The target is 1,4-alpha-D-glucan glucanohydrolase from Actinomycetes, and the binder is a nanobody.

Target sequence, possibly a single domain, numbered sequentially: MASVIANMVGFHNSVGGTSVTDWWDNGNDAIAFGRGDKGYLILNDEGSALSGRSFHTSLPAGVYCDVFHGDYSPGGCTGPTYTVDSSGWFRADVAPQDGLALHAGAKVS

Starting binder sequence, also numbered sequentially rather than by an antibody scheme: QVQLQESGGGLVQAGGSLRLSCAASGSISSDDAYGWYRQAPGKQREFVAISFKKHRMYAGSVKGRFTISRDNAKNTVYLQMNSLEPEDTAVYYCNVFTETEYYWGQGTQVTVSA

Predicted starting complex, target first:
């Protein structure tokens, strides 16, 4: 089993309100992870994009502002948005040397 | 609640170097990501660098010239900027991605003259 699962056991034992969940990596220079139902961060340090990739999160279903590329304010997002479905999934493109961040405080719906 | 204070900005000639600091107050977890963004006049804020545990990522336009680092004892993140170009002129913001919020500092101005 991948090292991600071993790391998750340690996370479960140490979490008082901070946890890394929903870990993904491509075995190279791209990683993604969540903070329980509070956030999700993707870092793509590859020379090519992550294209149309689905990411599993623990985020509640809804529409989130991408706070890596824009801001949240009452009434909407200045940057891209992403929809997390009822099963916690969303799909995204992530450019080379770029990222994506969703956060519970930047949920528009 | 985390408060962030940037410092170290200023005016520098092209080819020069600056080191930015971001002092954090409040409780920061080892699971938090630290980063730097910048915003030039009339442009959207853009990603510069981010550090999470052993992982470090840089925007393509700064890779090889900028280095993010941190001093856990001082709860401070740094951005070493070398080989500066006029296009690096911007207000630089540090940020922290925590479990509850995405915190930002007030910004520090960097101006690179030709």
């Amino acid at each position: 089993m991948a090292s991600v699962i071993a790391n998750m056991v340690g996370f479960h034992n140490s979490v008082g309100g901070t946890s890394v969940t929903d870990w993904w990596d491509n075995g190279n220079d791209a990683i993604a992870f969540g903070r329980g139902d509070k956030g999700y961060l993707i870092l793509n340090d590859e020379g090519s994009a992550l294209s149309g990739r689905s990411f599993h999160t623990s985020l509640p279903a809804g529409v989130y502002c991408d706070v890596f590329h824009g801001d949240y304010s009452p009434g909407g997002c200045t940057g891209p948005t992403y929809t997390v479905d009822s099963s916690g999934w969303f799909r995204a493109d992530v450019a080379p040397q770029d990222g994506l961040a969703l956060h519970a405080g930047a949920k528009v719906s | 609640q985390v408060q962030l204070q940037e410092s170290g900005g200023g005016l520098v000639q092209a080819g020069g170097s600056l080191r930015l600091s971001c002092a954090a107050s409040g409780s920061i977890s080892s699971d938090d990501a630290y980063g730097w963004y910048r915003q030039a006049p009339g442009k959207q804020r853009e990603f510069v660098a981010i550090s999470f545990k052993k992982h470090r990522m840089y925007a393509g336009s700064v890779k090889g010239r900028f280095t993010i680092s941190r001093d856990n004892a001082k709860n401070t993140v740094y951005l070493q900027m070398n080989s500066l170009e006029p296009e690096d002129t911007a207000v630089y913001y540090c940020n922290v991605f925590t479990e509850t919020e995405y915190y930002w500092g007030q910004g520090t101005q960097v101006t690179v003259s030709a």

The structures and the changes in binding described here are what a computational model predicts, not what anyone has observed.

### Trial 1: Phe52→Trp and Tyr102→Gly

The template is the starting binder. Phe52, in CDR2, sits against target residues Val20, Trp23 and Phe33, a largely hydrophobic patch. Tyr102, in CDR3, rests on target Val67. The first edit enlarges one aromatic side chain; the second removes another entirely.

In our computational screen, the pair is predicted to weaken binding by a large margin, and the template is unchanged. The model gives no reliable placement for the variant, so its contacts cannot be read. A plausible reason is that glycine leaves nothing to cover Val67, though the bulkier Trp52 may share the blame.

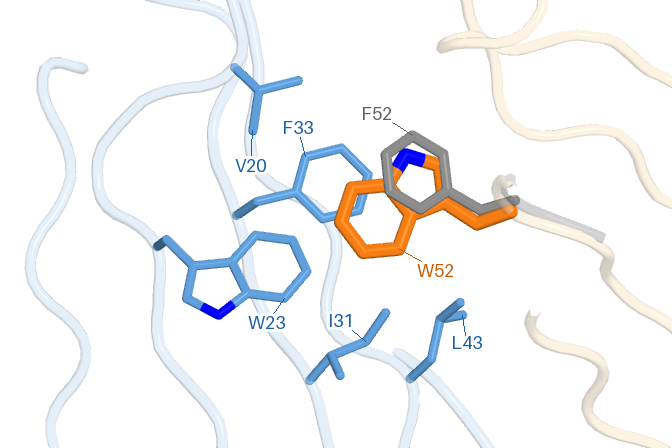
Close-up of Phe52→Trp laid onto the template's pose, with the old side chain in gray, the new one in orange and target residues Val20, Trp23, Ile31, Phe33 and Leu43 in blue. Dashes in these pictures mark polar contacts in a single prediction; the text follows the consensus of the predictions, so the two can differ.

### Trial 2: Phe52→Asn and Phe97→Trp

From the same template, Phe52 becomes a small polar residue. Phe97, in CDR3, becomes a larger aromatic; in the template it lies against target residues Gly39, Tyr40 and Leu41.

Our calculations indicate that this pair strongly disfavors complex formation with the target, and neither edit is kept. Again the predicted complex is too uncertain to yield contacts. Asparagine is probably a poor replacement for phenylalanine beside Val20, Trp23 and Phe33, since it is polar where the surroundings are mostly greasy. The share due to Trp97 is not separable here.

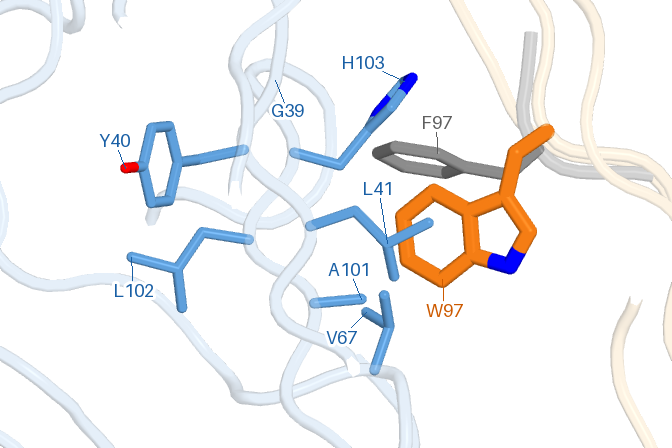
Close-up of Phe97→Trp laid onto the template's pose, with target residues Gly39, Tyr40, Leu41, Val67, Ala101, Leu102 and His103.

### Trial 3: Phe52→Ser and Glu99→Pro

The template is still the starting binder. Phe52 is cut down to a small hydroxyl-bearing residue. Glu99, in CDR3, packs against target Gly17 and Arg35, and its side chain hydrogen-bonds to the backbone of target Thr18; proline replaces it.

After these edits, the predicted affinity for the target is far lower, so both are dropped. No trustworthy arrangement of the interface emerges. Proline cannot reproduce the charge or the side-chain hydrogen bond of Glu99, and serine offers little hydrophobic surface at position 52. Either loss could contribute.

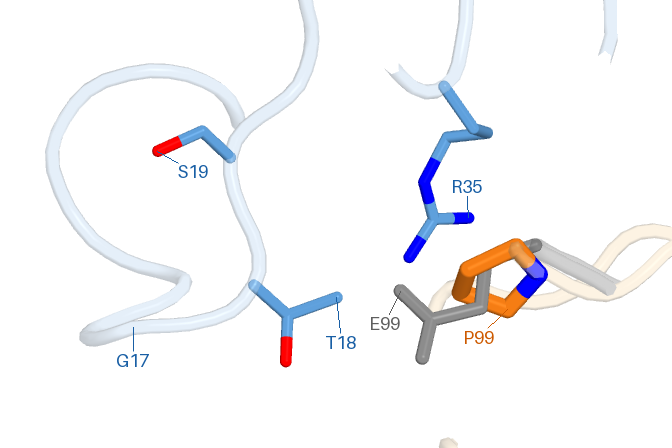
Close-up of Glu99→Pro, with target residues Gly17, Thr18, Ser19 and Arg35.

### Trial 4: Phe97→Trp and Tyr102→Asp

Two CDR3 aromatics of the starting binder change together. Phe97 covers target Gly39, Tyr40 and Leu41, while Tyr102 covers target Val67. The first becomes a larger aromatic, the second a small acid.

Under this pair, the predicted affinity of the binder moves sharply downward, and the template stands. The model does not settle on a dependable pose. Placing a negative charge beside Val67, a hydrophobic side chain, is a likely handicap, but the two edits are not tested apart.

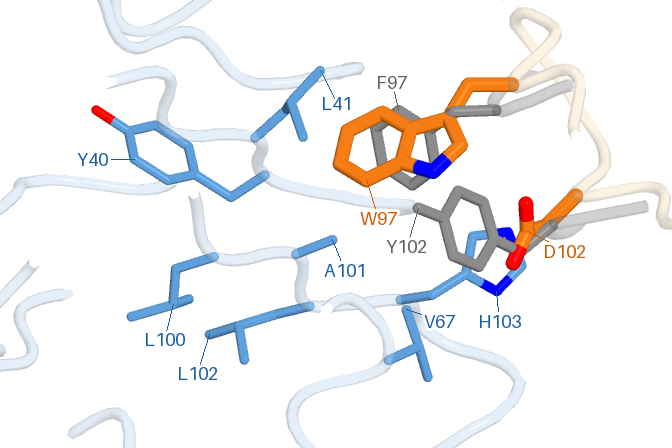
Close-up of Phe97→Trp and Tyr102→Asp laid onto the template's pose, with target residues Tyr40, Leu41, Val67, Leu100, Ala101, Leu102 and His103.

### Trial 5: Asp32→Lys and His55→Tyr

Asp32, in CDR1 of the unchanged starting binder, forms a salt bridge with target Arg35. His55, in CDR2, packs on target Ile31. The edits reverse the charge at one position and put a larger aromatic at the other.

The double variant has been scored against the template, and its predicted binding is judged far worse; neither edit carries forward. Lys32 makes no lasting contact with the target. Tyr55 reaches target Val4, Met8 and Leu43, but the whole binder shifts: Phe52 gives up Trp23 for Met8, and Asp31 leaves Val20. The likeliest reason is that Lys32 meets Arg35 with like charge, although Tyr55 cannot be cleared.

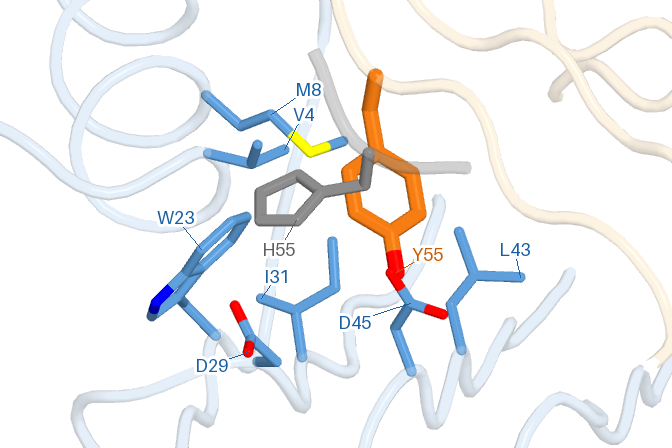
Close-up of His55→Tyr, with target residues Val4, Met8, Trp23, Asp29, Ile31, Leu43 and Asp45.

### Trial 6: Ser29→Asn and Phe97→Trp

The starting binder remains the template. Ser29, in CDR1, has no lasting contact with the target. Phe97 lies on target Gly39, Tyr40 and Leu41, and is enlarged to tryptophan.

In our computational screen, this pair is predicted to weaken binding. The template does not change. Asn29 stays without a partner, while Trp97 keeps all three of the old contacts and adds target His103. Elsewhere the binder shifts, and Asp32 loses its salt bridge with target Arg35. The extra bulk of tryptophan may force that shift, so the new contact would come at the expense of others.

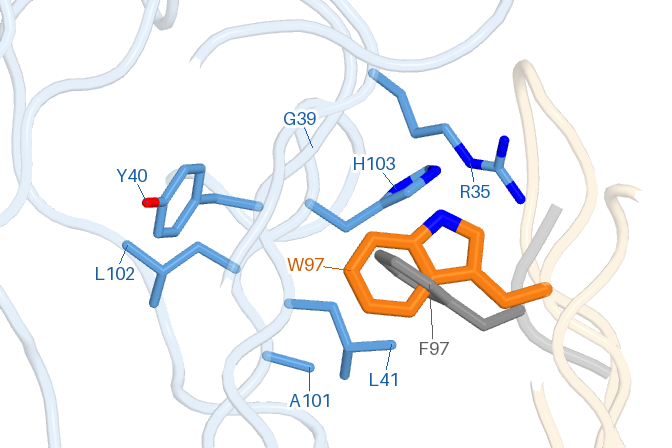
Close-up of Phe97→Trp, with target residues Arg35, Gly39, Tyr40, Leu41, Ala101, Leu102 and His103.

### Trial 7: Thr100→Asp

A single CDR3 residue of the starting binder is edited. The backbone of Thr100 hydrogen-bonds to target His103. Aspartate brings a negative charge in place of a neutral hydroxyl.

Our calculations indicate that Thr100→Asp favors complex formation with the target, and Asp100 enters the template. The backbone bond to His103 is kept. Around it, the side chain of Arg45 gains a hydrogen bond to the backbone of target Gly70, Glu99 now packs on target Ser19, and Tyr102 adds His103; Tyr37 loses its bond to the backbone of target Phe68. An acid may suit the neighborhood of His103, which can carry positive charge, but the contacts show no direct pairing of the two side chains.

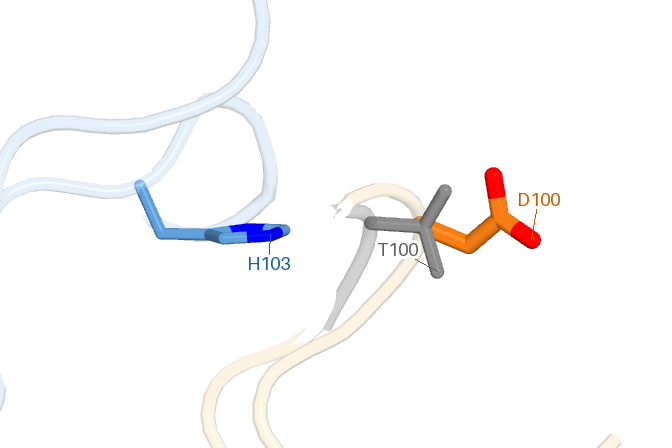
Close-up of Thr100→Asp, with target residue His103.

### Trial 8: Tyr102→His

The template now carries Asp100. In it, Tyr102 packs on target Val67, Ala101 and His103. Histidine keeps a ring but is smaller and more polar.

After Tyr102→His, the predicted affinity for the target is lower, so Tyr102 stays. His102 still touches Val67 but no longer reaches Ala101 or His103. Phe97 also adjusts, leaving target Arg35 and Gly39 and meeting Ala101. The smaller ring probably covers too little of this surface.

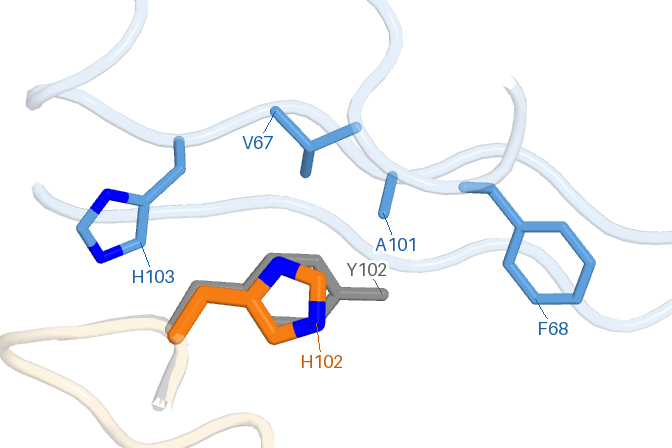
Close-up of Tyr102→His, with target residues Val67, Phe68, Ala101 and His103.

### Trial 9: Ile50→Gly and Tyr58→Trp

Both edits fall in CDR2 of the Asp100 template. Ile50 packs on target Leu43, and Tyr58 makes only marginal contact with target Gln97. One side chain is removed and the other enlarged.

Under this pair, the predicted affinity of the binder moves far downward, and the template is retained. The modelled complex is too unsure for its contacts to mean anything. Glycine has no side chain to set against Leu43, which probably matters, but the effect of Trp58 is not isolated.

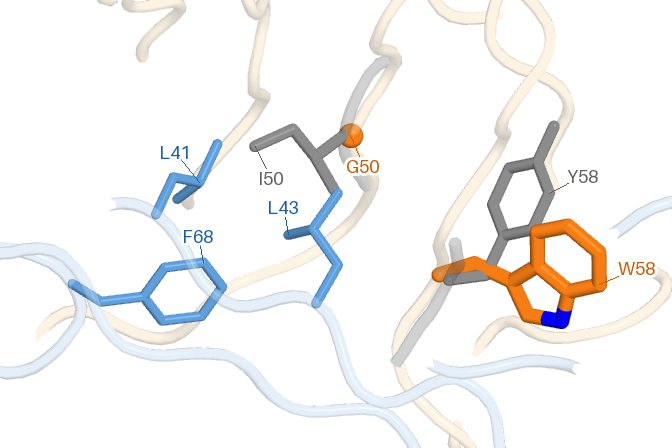
Close-up of Tyr58→Trp and Ile50→Gly laid onto the template's pose, with target residues Leu41, Leu43 and Phe68.

### Trial 10: Asp31→Asn

In the Asp100 template, CDR1 residue Asp31 packs on target Val20, and its backbone hydrogen-bonds to target Arg35. Asparagine is nearly the same size but uncharged.

The Asp31→Asn variant has been scored against the template, and its predicted binding is judged about equivalent; the template keeps Asp31. Asn31 retains both the packing on Val20 and the backbone bond to Arg35. The one listed loss is the contact between Glu99 and target Ser19. The similar size of the two side chains may explain the result, with the charge at this position apparently dispensable.

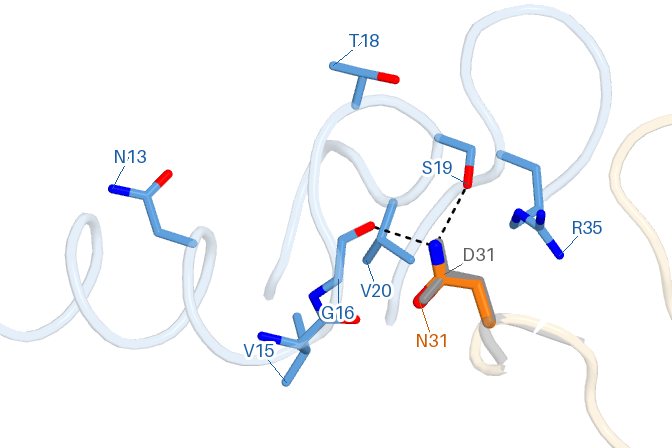
Close-up of Asp31→Asn, with target residues Asn13, Val15, Gly16, Thr18, Ser19, Val20 and Arg35.

### Trial 11: Glu99→Thr

Glu99 of the Asp100 template packs on target Ser19 from CDR3. Threonine is shorter and neutral.

In our computational screen, Glu99→Thr is predicted to weaken binding, and it is not adopted. Thr99 packs on target Gly17, Thr18 and Arg35, so the position itself is not short of contacts. However, Phe97 loses Arg35 and Tyr102 loses target His103. Giving up a negative charge near the positive Arg35 may also cost something.

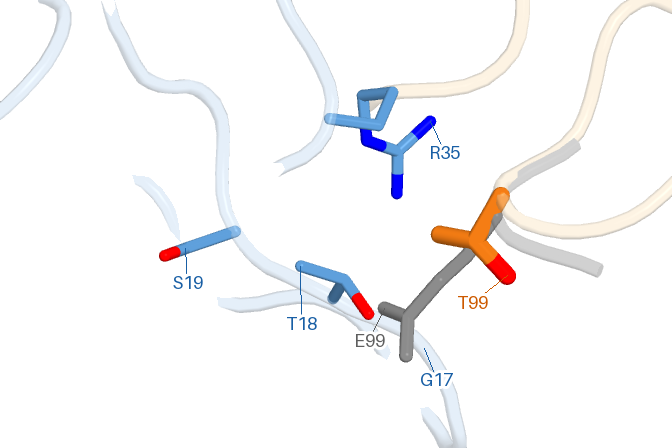
Close-up of Glu99→Thr, with target residues Gly17, Thr18, Ser19 and Arg35.

### Trial 12: Tyr102→Gly

Here Tyr102 is edited alone in the Asp100 template, where it packs on target Val67, Ala101 and His103. Glycine takes away the whole side chain.

Our calculations indicate that Tyr102→Gly strongly disfavors complex formation with the target, and the template is kept. The model can no longer place the binder with any assurance. With no other edit present, the predicted loss belongs to this position, probably because nothing replaces the aromatic surface.

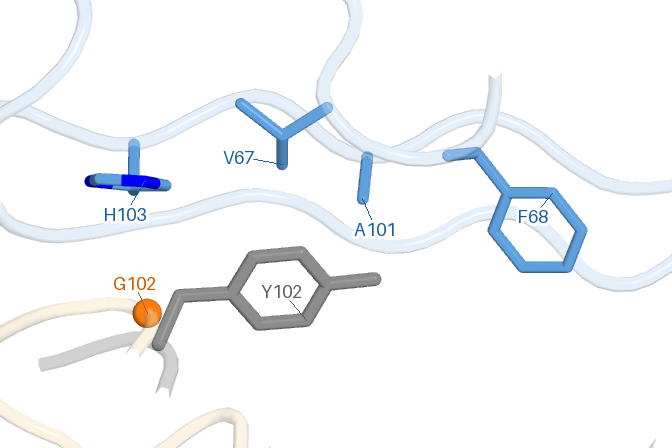
Close-up of Tyr102→Gly, with target residues Val67, Phe68, Ala101 and His103.

### Trial 13: Asp31→Glu and Ala33→Asp

Two CDR1 positions of the Asp100 template change. Asp31 packs on target Val20 and has a backbone hydrogen bond to target Arg35; glutamate is longer with the same charge. Ala33 only grazes target Leu41, and aspartate gives it a charge.

After this pair of edits, the predicted affinity for the target is much lower, and both are discarded. No firm pose is available to explain why. A charged Asp33 close to the hydrophobic Leu41 is a reasonable suspect, but the contribution of Glu31 is unresolved.

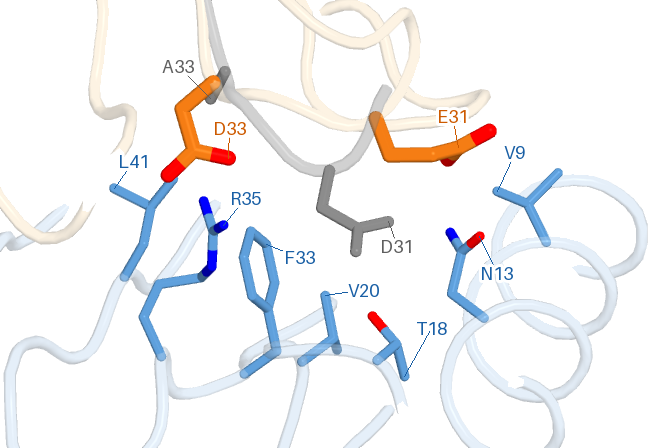
Close-up of Asp31→Glu and Ala33→Asp laid onto the template's pose, with target residues Val9, Asn13, Thr18, Val20, Phe33, Arg35 and Leu41.

### Trial 14: His55→Phe and Glu99→Thr

The template still differs from the starting binder only by Asp100. In CDR2, His55 packs on target Ile31; in CDR3, Glu99 packs on target Ser19. The first becomes a purely hydrophobic aromatic, the second a small neutral residue.

Under this pair, the predicted affinity of the binder moves upward, and both Phe55 and Thr99 join the template. Phe55 spans target Asp29, Ile31 and Leu43, while Thr99 packs on target Arg35. Because Glu99→Thr alone is predicted to weaken binding, the gain points to Phe55, at least with Thr99 present. Its greasier ring likely suits Ile31 and Leu43 better than histidine does.

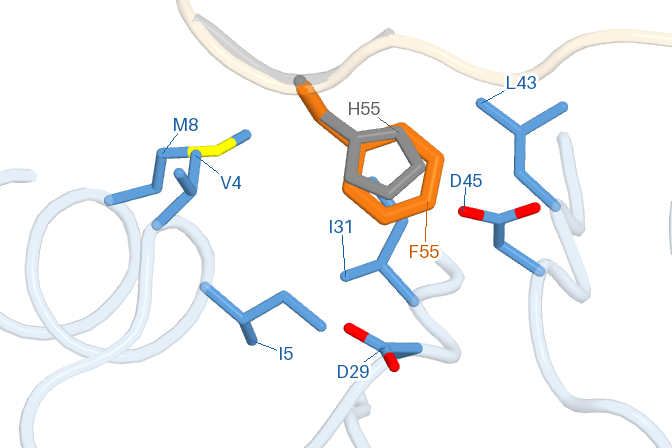
Close-up of His55→Phe, with target residues Val4, Ile5, Met8, Asp29, Ile31, Leu43 and Asp45.

### Trial 15: Asp31→Gly and Ala59→Val

The template now holds Phe55, Thr99 and Asp100. In it, Asp31 hydrogen-bonds to target Ser19, packs on target Val20 and makes a backbone hydrogen bond to target Arg35. Ala59, in CDR2, lies at the fringe near target Gln97. Glycine strips one side chain away, and valine modestly enlarges the other.

The double variant has been scored against the template, and its predicted binding is judged worse, so neither edit is kept. Gly31 retains only the backbone bond to Arg35. Val59 remains at the fringe, and Phe97 loses target Arg35, Gly39 and Tyr40. The missing side chain at position 31 is the likelier cause, though the edits are not separated.

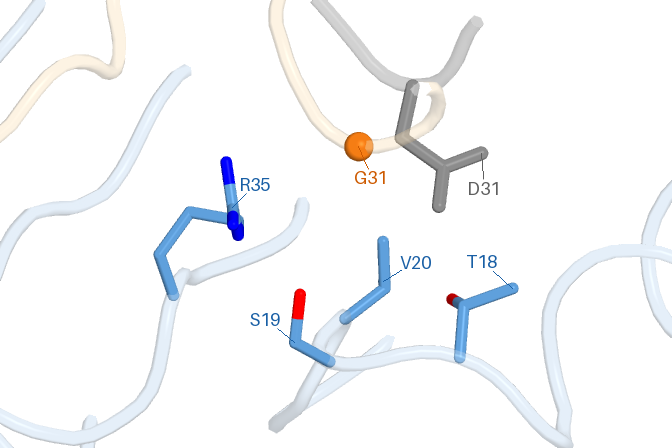
Close-up of Asp31→Gly, with target residues Thr18, Ser19, Val20 and Arg35.

### Trial 16: Ile50→Val and Glu101→Thr

From the same template, Ile50 in CDR2, which packs on target Leu43, becomes slightly smaller. Glu101 in CDR3, which is only loosely near target His103, becomes neutral.

In our computational screen, this pair is predicted to weaken binding, and the template holds. Val50 still packs on Leu43, Thr101 has no lasting contact, and the binder as a whole shifts. Valine's smaller side chain may fill the space less well, but these contacts do not decide between the two edits.

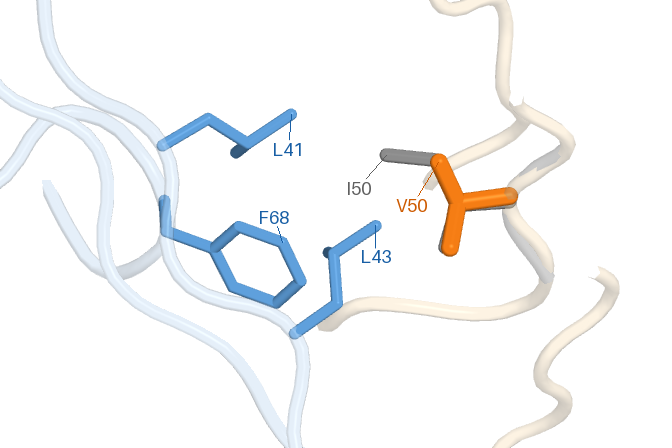
Close-up of Ile50→Val, with target residues Leu41, Leu43 and Phe68.

### Trial 17: Tyr58→Leu and Glu101→Gly

The template still carries Phe55, Thr99 and Asp100. Tyr58, in CDR2, touches target Gln97 only slightly, and Glu101, in CDR3, is similarly marginal to target His103. Leucine replaces the aromatic ring, and glycine removes the acidic side chain.

Our calculations indicate that the pair favors complex formation with the target, and both edits enter the template. Leu58 is as marginal as Tyr58 was, whereas the backbone of Gly101 hydrogen-bonds to His103. Lys53 also packs on target Phe11, and Thr99 adds target Lys38, while Phe97 loses Arg35. Glycine's lack of a side chain may let the backbone approach His103, but the credit cannot be divided between the edits.

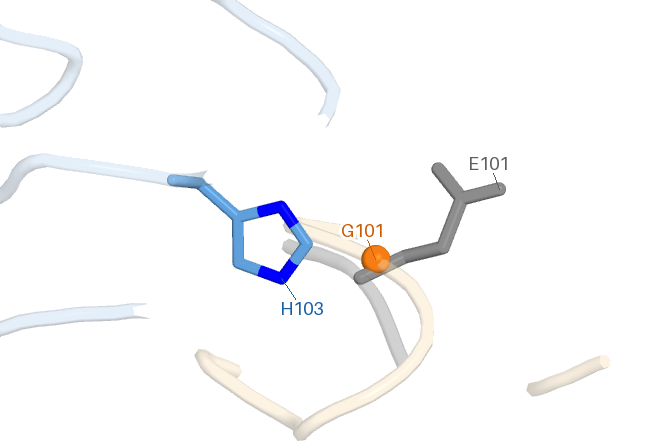
Close-up of Glu101→Gly, with target residue His103.

### The final design and what the target favors

The best design overall is the template after this last trial. It differs from the starting binder by Phe55, Leu58, Thr99, Asp100 and Gly101, and its predicted binding is far better than the starting binder's.

Final binder sequence: QVQLQESGGGLVQAGGSLRLSCAASGSISSDDAYGWYRQAPGKQREFVAISFKKFRMLAGSVKGRFTISRDNAKNTVYLQMNSLEPEDTAVYYCNVFTTDGYYWGQGTQVTVSA

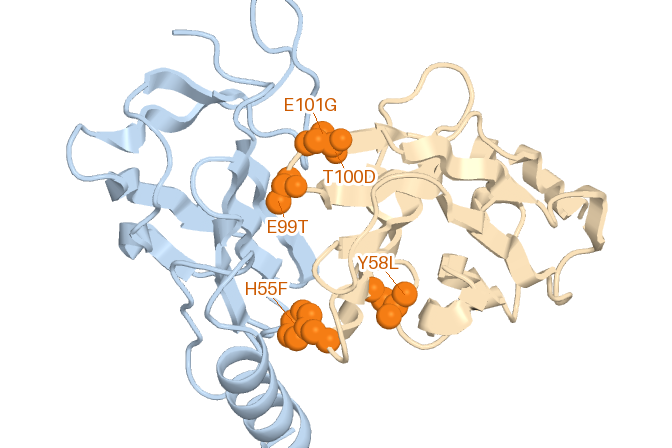
The whole final complex, with the target in pale blue, the binder in pale orange and the side chains that differ from the starting binder as orange spheres.

The predictions favor a binder that sets hydrophobic and aromatic side chains on the target's greasy patches and frames them with matched charges. In CDR2, position 52 appears to need phenylalanine, which in the final model meets Met8, Phe11, Trp23 and Phe33. Tryptophan, asparagine and serine all fare far worse there, though always beside a second edit. Phenylalanine also looks best at position 55, over Ile31 and Leu43; tyrosine was tried only with a charge reversal at position 32. Isoleucine at position 50 is worth keeping against Leu43, since the variants with glycine or valine both lose predicted affinity, again in pairs.

In CDR3, position 102 gives the clearest lesson: it wants tyrosine over Val67. Histidine alone is worse and glycine alone far worse. Position 97 favors phenylalanine, as every variant with tryptophan is weaker, though none tests it alone. Aspartate at position 100 helps on its own. Threonine at position 99 is acceptable alongside Phe55 but costs affinity without it, and glycine at position 101 is supported only together with Leu58.

In CDR1, an acid at position 32 suits Arg35, and a positive charge there is best avoided. Position 31 accepts aspartate or asparagine, while glycine is doubtful. Framework residues Arg45 and Lys63 form salt bridges with target Asp71 and Asp45, and Tyr37 and Phe47 cover Phe68; none of these was varied, so keeping them is prudent rather than proven. Above all, the predictions advise against emptying an aromatic position or placing charge against the hydrophobic surface.